# Exploring an antibody interface with TDRD12

The surface that this antibody Fv covered on TDRD12, a putative ATP-dependent RNA helicase from Bombyx mori, was a patch of strands and adjoining loops bearing several positively charged side chains. Nothing here was measured experimentally; all structures and binding effects were computational predictions.

Target sequence: LSKPKICWSQNKNTVKLKILIAGIEDYKLKIEDRAVAFSANHCDVEYGFKLELYGVVDVNKSRHSNKGQYVLVTMTKLMCRNWLALT

Starting antibody: VH: QVQLVQSGAEVKKPGASVKVSCKAFGYTFTGYYMHWVRQAPGQGLEWVGWINPYSGYTKYAQKFQGRVTMTRDTSISTAYMELSRLRSDDTAVYYCARWDDDWDFGAFDIWGQGTMVTVSS VL: DIQMTQSPSSVSASVGDRVTIACRASQDISSYLNWYQQRPGKAPQLLIYAASSLQSGVPSRFSGSGSGTDFTLTINSLQPEDFATYYCQQYDSFPYTFGGGTKLEIK

This is the structural model for those sequences.
Amino acid sequence: LSKPKICWSQNKNTVKLKILIAGIEDYKLKIEDRAVAFSANHCDVEYGFKLELYGVVDVNKSRHSNKGQYVLVTMTKLMCRNWLALT
Amino acid sequence: QVQLVQSGAEVKKPGASVKVSCKAFGYTFTGYYMHWVRQAPGQGLEWVGWINPYSGYTKYAQKFQGRVTMTRDTSISTAYMELSRLRSDDTAVYYCARWDDDWDFGAFDIWGQGTMVTVSS
Amino acid sequence: DIQMTQSPSSVSASVGDRVTIACRASQDISSYLNWYQQRPGKAPQLLIYAASSLQSGVPSRFSGSGSGTDFTLTINSLQPEDFATYYCQQYDSFPYTFGGGTKLEIK
Repeated sequence: LSKPKICWSQNKNTVKLKILIAGIEDYKLKIEDRAVAFSANHCDVEYGFKLELYGVVDVNKSRHSNKGQYVLVTMTKLMCRNWLALT
Repeated sequence: QVQLVQSGAEVKKPGASVKVSCKAFGYTFTGYYMHWVRQAPGQGLEWVGWINPYSGYTKYAQKFQGRVTMTRDTSISTAYMELSRLRSDDTAVYYCARWDDDWDFGAFDIWGQGTMVTVSS
Repeated sequence: DIQMTQSPSSVSASVGDRVTIACRASQDISSYLNWYQQRPGKAPQLLIYAASSLQSGVPSRFSGSGSGTDFTLTINSLQPEDFATYYCQQYDSFPYTFGGGTKLEIK
């Protein structure tokens, strides 16, 4: 599996993850309490990763969408404080 | 001054092709995605597609797939949109627009003046 | 595709009035919503990005609000130059889509 480039940012309430694949048609994304998993087949390349997150997220208040130039994952933190790292 | 200047109006017959140009001024052309949006007379706005001017990568709205080609020439900071097998319902003003992106927010902050394409017998 | 529904389709108002234009998304788009103004015969111009952030150079009588599915554009103290059609546009999910527009006519 190829790992796509990712970048991330946060505030005290949220963590946002960009998965830098432009023009993707389909993908699968699963958010768990302390993990996020991604997979896609794009331009005949299989992409995938699983990240073990630094902190705990509220799955029910987390979302993702294909924004065209990238896939955005927005995760609501269970505890409102800054993480020292993504993972 | 940042601006986008488009080629002039075109009148075409059904079945023909049209190529519209969009020249960028006052900013780094390859640093922003260029989009094309059209507007039929008296109607709303419809997204046609984008091009990444740095790489040349394109993505088109499904209804235009197979009929539209977007290209660019970075040496003259110009984007192009070519639409083939024209039909009367392709009559519209075609705009190029720069997508200005700030992390997860973005908008069409600069638009060309529009190019009227009329398709009639 | 996310459908954007604007209401009303047109409105007639007097100079000095307060006008509110609604935009509804077919699904949650967070705050990924822009507003554009299009004066007759002109290209659209960006007014509001990120649902509520005023673009540079736009008069403060324009404001935007909302998140999720329901958004509004408000024009306080309507001026003659505000005669135009207004479009909302979502960019939460590709492909980007526009509302059908609201035509504002000044009496």

The prefixes H: and L: mark the antibody's heavy and light chains, and unprefixed residues belong to the target. Numbering is sequential along each chain.

## The heavy-chain loops around Gln69 and Tyr70

The first variant combined H:Tyr54Asn, H:Asp101Glu and L:Ala50Glu, and its predicted affinity was essentially unaltered from the start. In CDR-H3, H:Asp101 had only grazed Gln69 and Tyr70, whereas the longer glutamate hydrogen-bonded to both and packed against Tyr70. The other two positions made no lasting contact before or after. Despite the new bonds, the starting antibody remained the current lead.

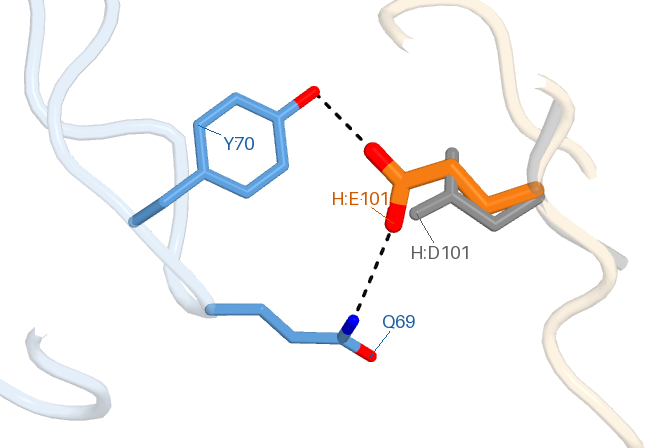
H:Asp101Glu beside Gln69 and Tyr70, with the old side chain gray, the new one orange and target residues blue. Throughout, dashed lines are the polar contacts of just the one model drawn; the text counts only contacts that most of the models share.

H:Tyr33Gly with H:Trp103Glu probably made a far worse binder, according to the prediction, and was dropped. H:Tyr33 in CDR-H1 had rested on Gln69. H:Trp103 in CDR-H3 had covered Cys7, Trp8, Ser9, Lys16 and Lys18, its backbone hydrogen-bonding to Lys18 and Tyr70. The variant could not be placed reliably on the target. Lost aromatic packing was a plausible cause, although neither mutation was tested alone.

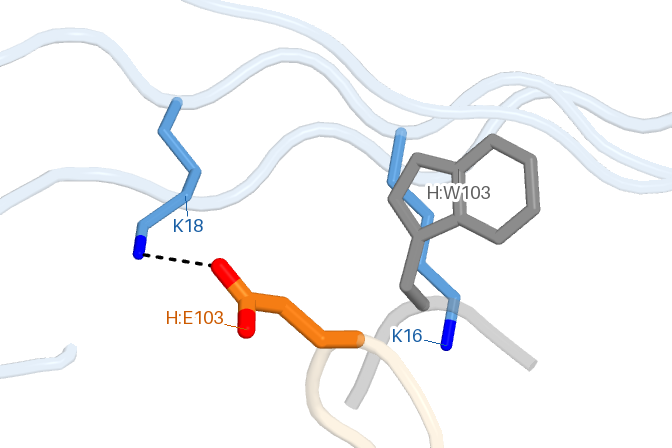
H:Trp103Glu with Lys16 and Lys18, the old binder laid onto the new pose.

Against the current lead, H:His35Glu, H:Tyr54Asn and H:Asp101Glu were predicted to give a better binder, and all were kept. H:Glu101 again packed and hydrogen-bonded with Tyr70, H:Glu35 in CDR-H1 brushed Gln69 where histidine had made no stable contact, and H:Asn54 stayed clear. Elsewhere, H:Tyr57 lost its packing on Gly23, H:Asp104 its packing on Leu72, and L:Tyr96 its bond to the Lys67 backbone. Comparison with the first variant suggested that adding H:His35Glu or omitting L:Ala50Glu mattered, but the contacts did not show why.

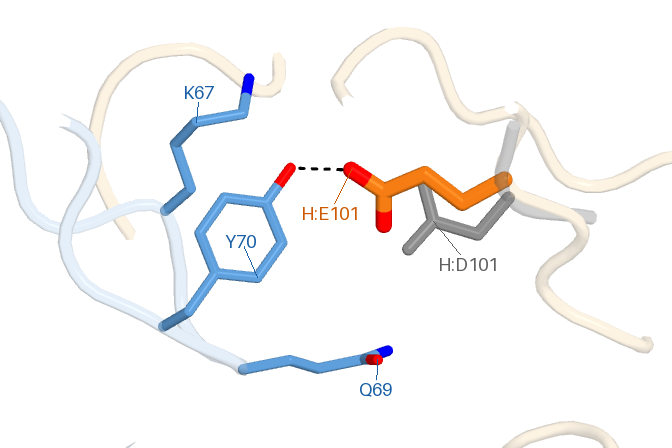
H:Asp101Glu with Lys67, Gln69 and Tyr70.

## The target surface facing CDR-H2 and CDR-L3

Predicted affinity was compromised by H:Lys59Tyr, which was set aside. The CDR-H2 lysine had packed on Gly23, hydrogen-bonded to its backbone and formed a salt bridge with Glu25. Tyrosine kept the packing and hydrogen-bonded to Glu25, but gave up the charge and the backbone bond. Other contacts shifted too, including a loss of L:Tyr32 packing on Lys67, so the ring may have disturbed the wider fit.

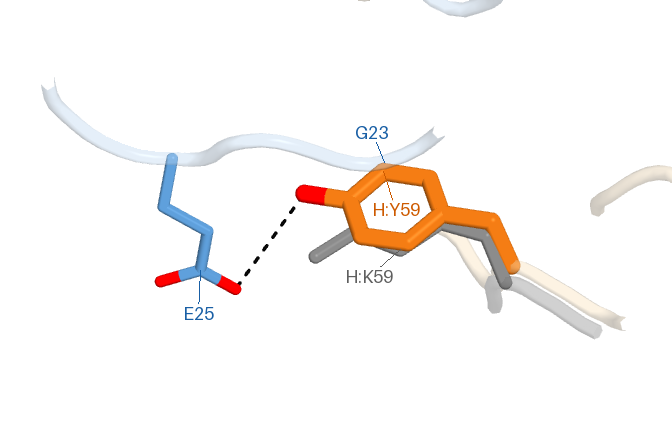
H:Lys59Tyr beside Gly23 and Glu25.

The next variant carried the reversion H:Glu35His with H:Gln62Lys, L:Ala51Ser and L:Ser93Trp. It was modelled as probably a better binder and became the current lead. In CDR-L3, serine had scarcely reached Asn66, while the broad tryptophan ring lay against Tyr27, Ser65 and Asn66. L:Tyr96 also regained its bond to Lys67. The other new residues had no stable target contacts, making tryptophan the likeliest contributor, though its effect was not isolated.

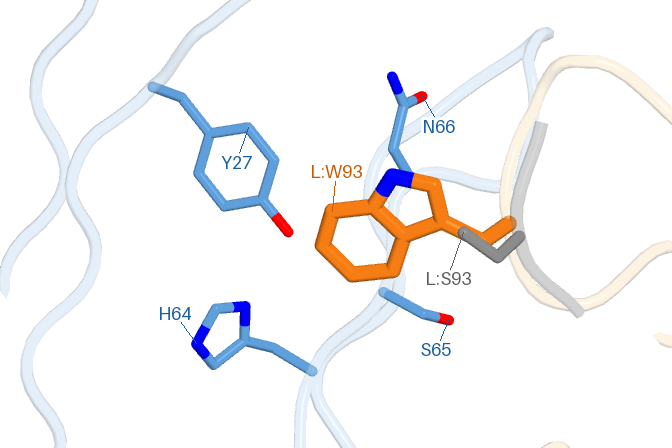
L:Ser93Trp with Tyr27, His64, Ser65 and Asn66.

## The loop around Gln69 and the interface margins

H:Tyr33Trp with L:Asp28Glu was predicted to leave binding about unchanged, so the current lead stood. The larger ring reached Ala22 as well as Gln69. However, the CDR-L1 glutamate only skimmed Arg63, to which the aspartate's backbone had hydrogen-bonded, and L:Trp93 lost Tyr27. Gains and losses may have cancelled.

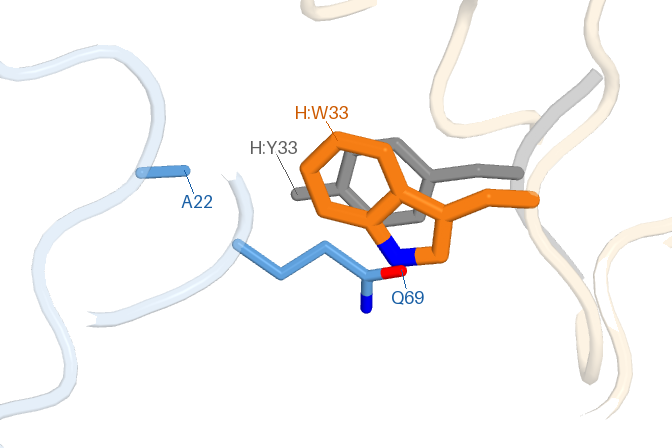
H:Tyr33Trp beside Ala22 and Gln69.

For H:Ser55Glu with H:Ile110Val, computed affinity was essentially unaltered, and the pair was not kept. Neither position, in CDR-H2 and CDR-H3 respectively, engaged the target before or after. A new bond from the H:Asp104 backbone to Lys67 brought no evident benefit.

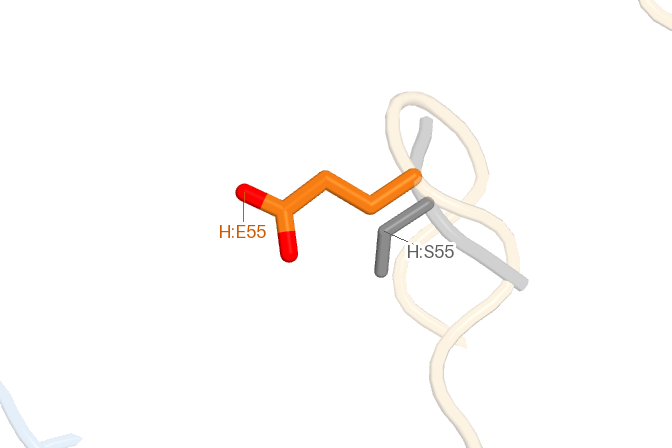
H:Ser55Glu, with no target residue near enough to draw.

H:Tyr33His with L:Phe94Ser was computed to be probably a far worse binder and was discarded. Histidine still packed on Gln69 and added a hydrogen bond to it. Serine preserved the CDR-L3 main-chain bond to Asn66 but lost phenylalanine's packing on Asn66 and Gly68. Although some contacts formed elsewhere, H:Lys59 let go of Gly23 and H:Trp103 lost its bond to Lys18. Glycine exposes backbone that a flat ring can cover, so removing the phenylalanine was a plausible but unproven cause.

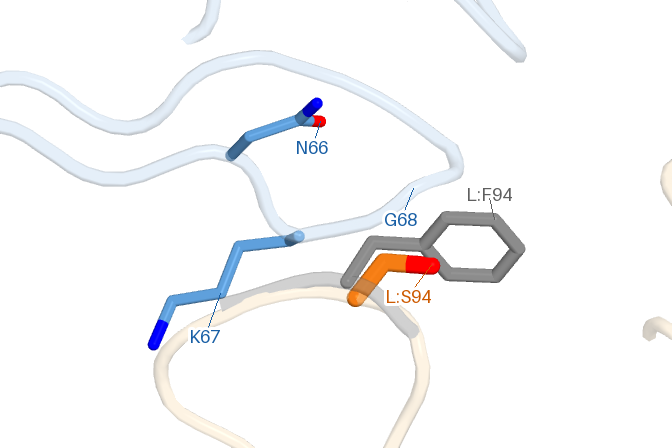
L:Phe94Ser with Asn66, Lys67 and Gly68.

Against the current lead, H:Lys62Gln with H:Ile110Val was expected to leave binding much the same, and was not adopted. Neither the framework position H:62 nor H:110 held the target with either residue, and the loss of H:Lys59 packing on Gly23 appeared tolerable.

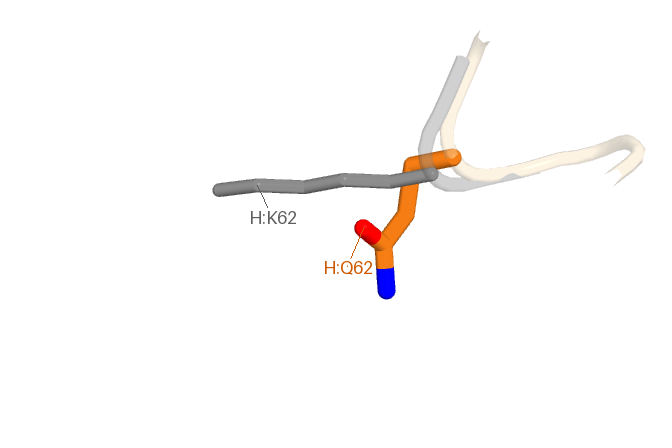
H:Lys62Gln, with no target residue close enough to show.

Predicted affinity was slightly improved by H:Tyr33Trp with H:Ile110Val, and this variant became the current lead. Tryptophan again extended the packing from Gln69 to Ala22, now without losses elsewhere, while valine, like isoleucine, had no lasting contact. The extra ring surface may have helped, but each mutation had also appeared in a neutral variant, so the small gain belonged to the pair.

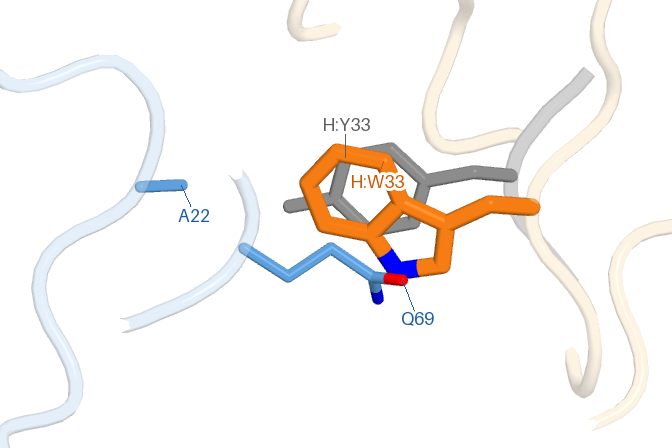
H:Tyr33Trp with Ala22 and Gln69.

H:Ser55Glu, H:Lys62Gln and H:Asp100Ser together were modelled as probably a neutral change and were left behind. None of these positions, including H:100 in CDR-H3, touched the target consistently in either form.

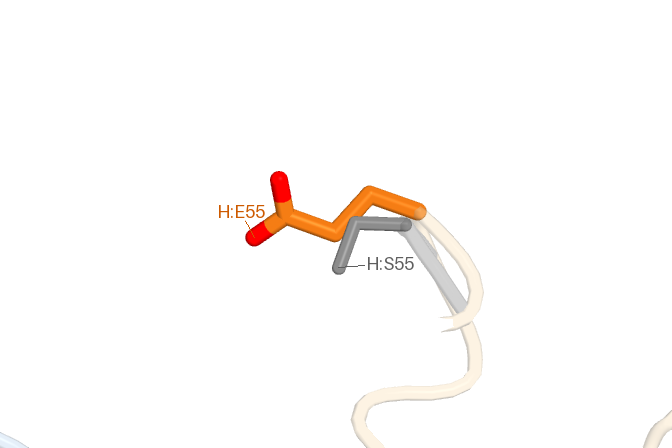
H:Ser55Glu, with no target residue within drawing range.

H:Ser55Glu and H:Lys62Gln as a pair were predicted to leave binding about level with the current lead, which was retained. Both remained out of contact, although L:Phe94 picked up packing on Asn66. Making these outlying positions more negative apparently offered little, even opposite a basic surface.

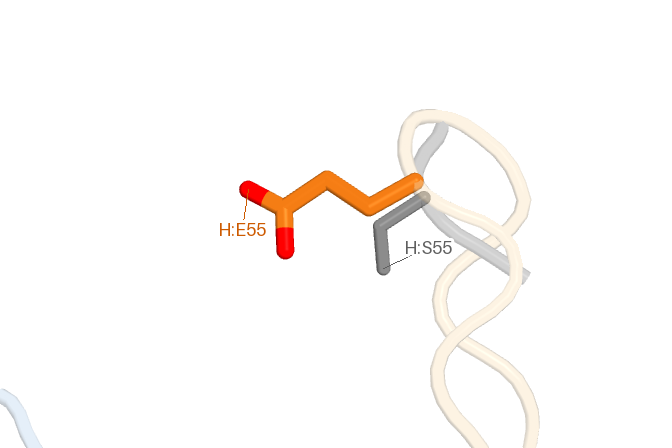
H:Ser55Glu, shown without target residues because none lay close enough.

## The heavy-chain contacts with Lys16, Ala22 and Glu25

For H:Lys59Arg with H:Asp104Trp, predicted affinity was severely compromised, and the variant was rejected. H:Lys59 had paired with Glu25, and H:Asp104 in CDR-H3 with Lys16. No trustworthy binding arrangement emerged afterwards. Arginine conserved a charge whereas tryptophan replaced one with bulk, making H:Asp104Trp the stronger suspect on chemical grounds alone.

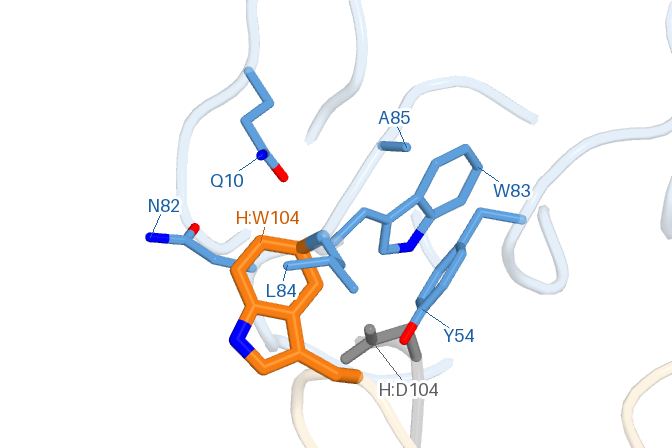
H:Asp104Trp with the target's Gln10, Tyr54, Asn82, Trp83, Leu84 and Ala85, the old binder laid onto the new pose.

H:Trp33Tyr, H:Met34Leu and H:Asp100Ser were computed to be probably neutral together and were not carried forward. Tyrosine kept Gln69 but lost Ala22, and the other two positions stayed out of contact. L:Asp92 gained a salt bridge with Lys67 among other additions, while L:Asp28 and L:Tyr91 lost backbone bonds. Any advantage of tryptophan at H:33 therefore seemed small.

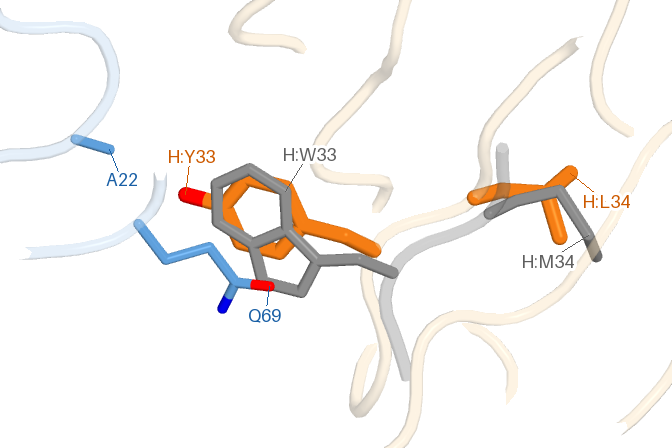
H:Trp33Tyr and H:Met34Leu with Ala22 and Gln69.

H:Lys59Asn was predicted to leave binding roughly unchanged, and the current lead stayed. The shorter asparagine merely brushed Gly23, giving up both the backbone bond and the Glu25 salt bridge. New bonds from H:Trp33 to Gln69 and L:Asp92 to Lys67 may have compensated. Lost charge alone thus seemed unlikely to explain the earlier tyrosine result, for which bulk was a more consistent explanation.

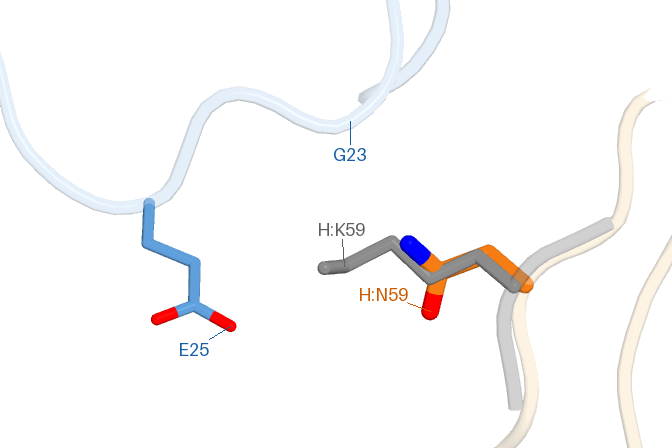
H:Lys59Asn beside Gly23 and Glu25.

## The whole interface

The best design overall carried H:Tyr33Trp, H:Tyr54Asn, H:Gln62Lys, H:Asp101Glu, H:Ile110Val, L:Ala51Ser and L:Ser93Trp. It was predicted to bind far better than the start, with a confidently modelled interface.

Final antibody: VH: QVQLVQSGAEVKKPGASVKVSCKAFGYTFTGYWMHWVRQAPGQGLEWVGWINPNSGYTKYAKKFQGRVTMTRDTSISTAYMELSRLRSDDTAVYYCARWDEDWDFGAFDVWGQGTMVTVSS VL: DIQMTQSPSSVSASVGDRVTIACRASQDISSYLNWYQQRPGKAPQLLIYASSSLQSGVPSRFSGSGSGTDFTLTINSLQPEDFATYYCQQYDWFPYTFGGGTKLEIK

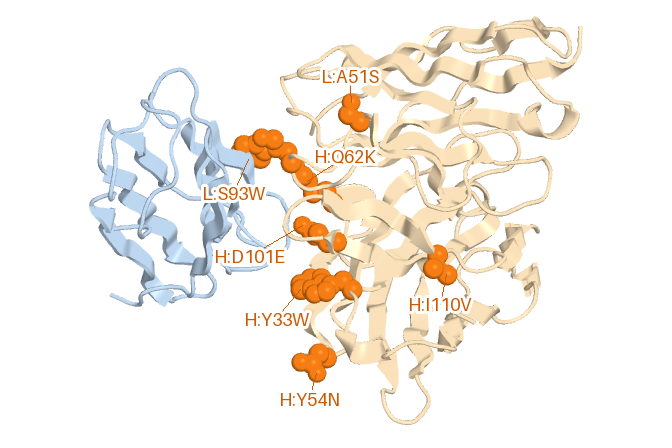
The final complex, with the target pale blue, the binder pale orange and side chains that differ from the start as orange spheres.

The predictions favored aromatic side chains spread across this surface: H:Trp103 on the strands around Trp8 and Lys18, L:Trp93 on Ser65 and Asn66, L:Phe94 and H:Trp50 over Gly68, and tryptophan or tyrosine at H:33 against Gln69. The favored design complemented them with acidic residues, pairing H:Asp104 with Lys16, L:Asp92 with Arg63 and H:Glu101 with Tyr70. H:59 accepted lysine or asparagine, but tyrosine was disfavored. The predictions argued most strongly against combinations that stripped the rings from H:33 and H:103, shrank L:94 or put bulk at H:104, and they offered little reward for mutating only positions out of the target's reach.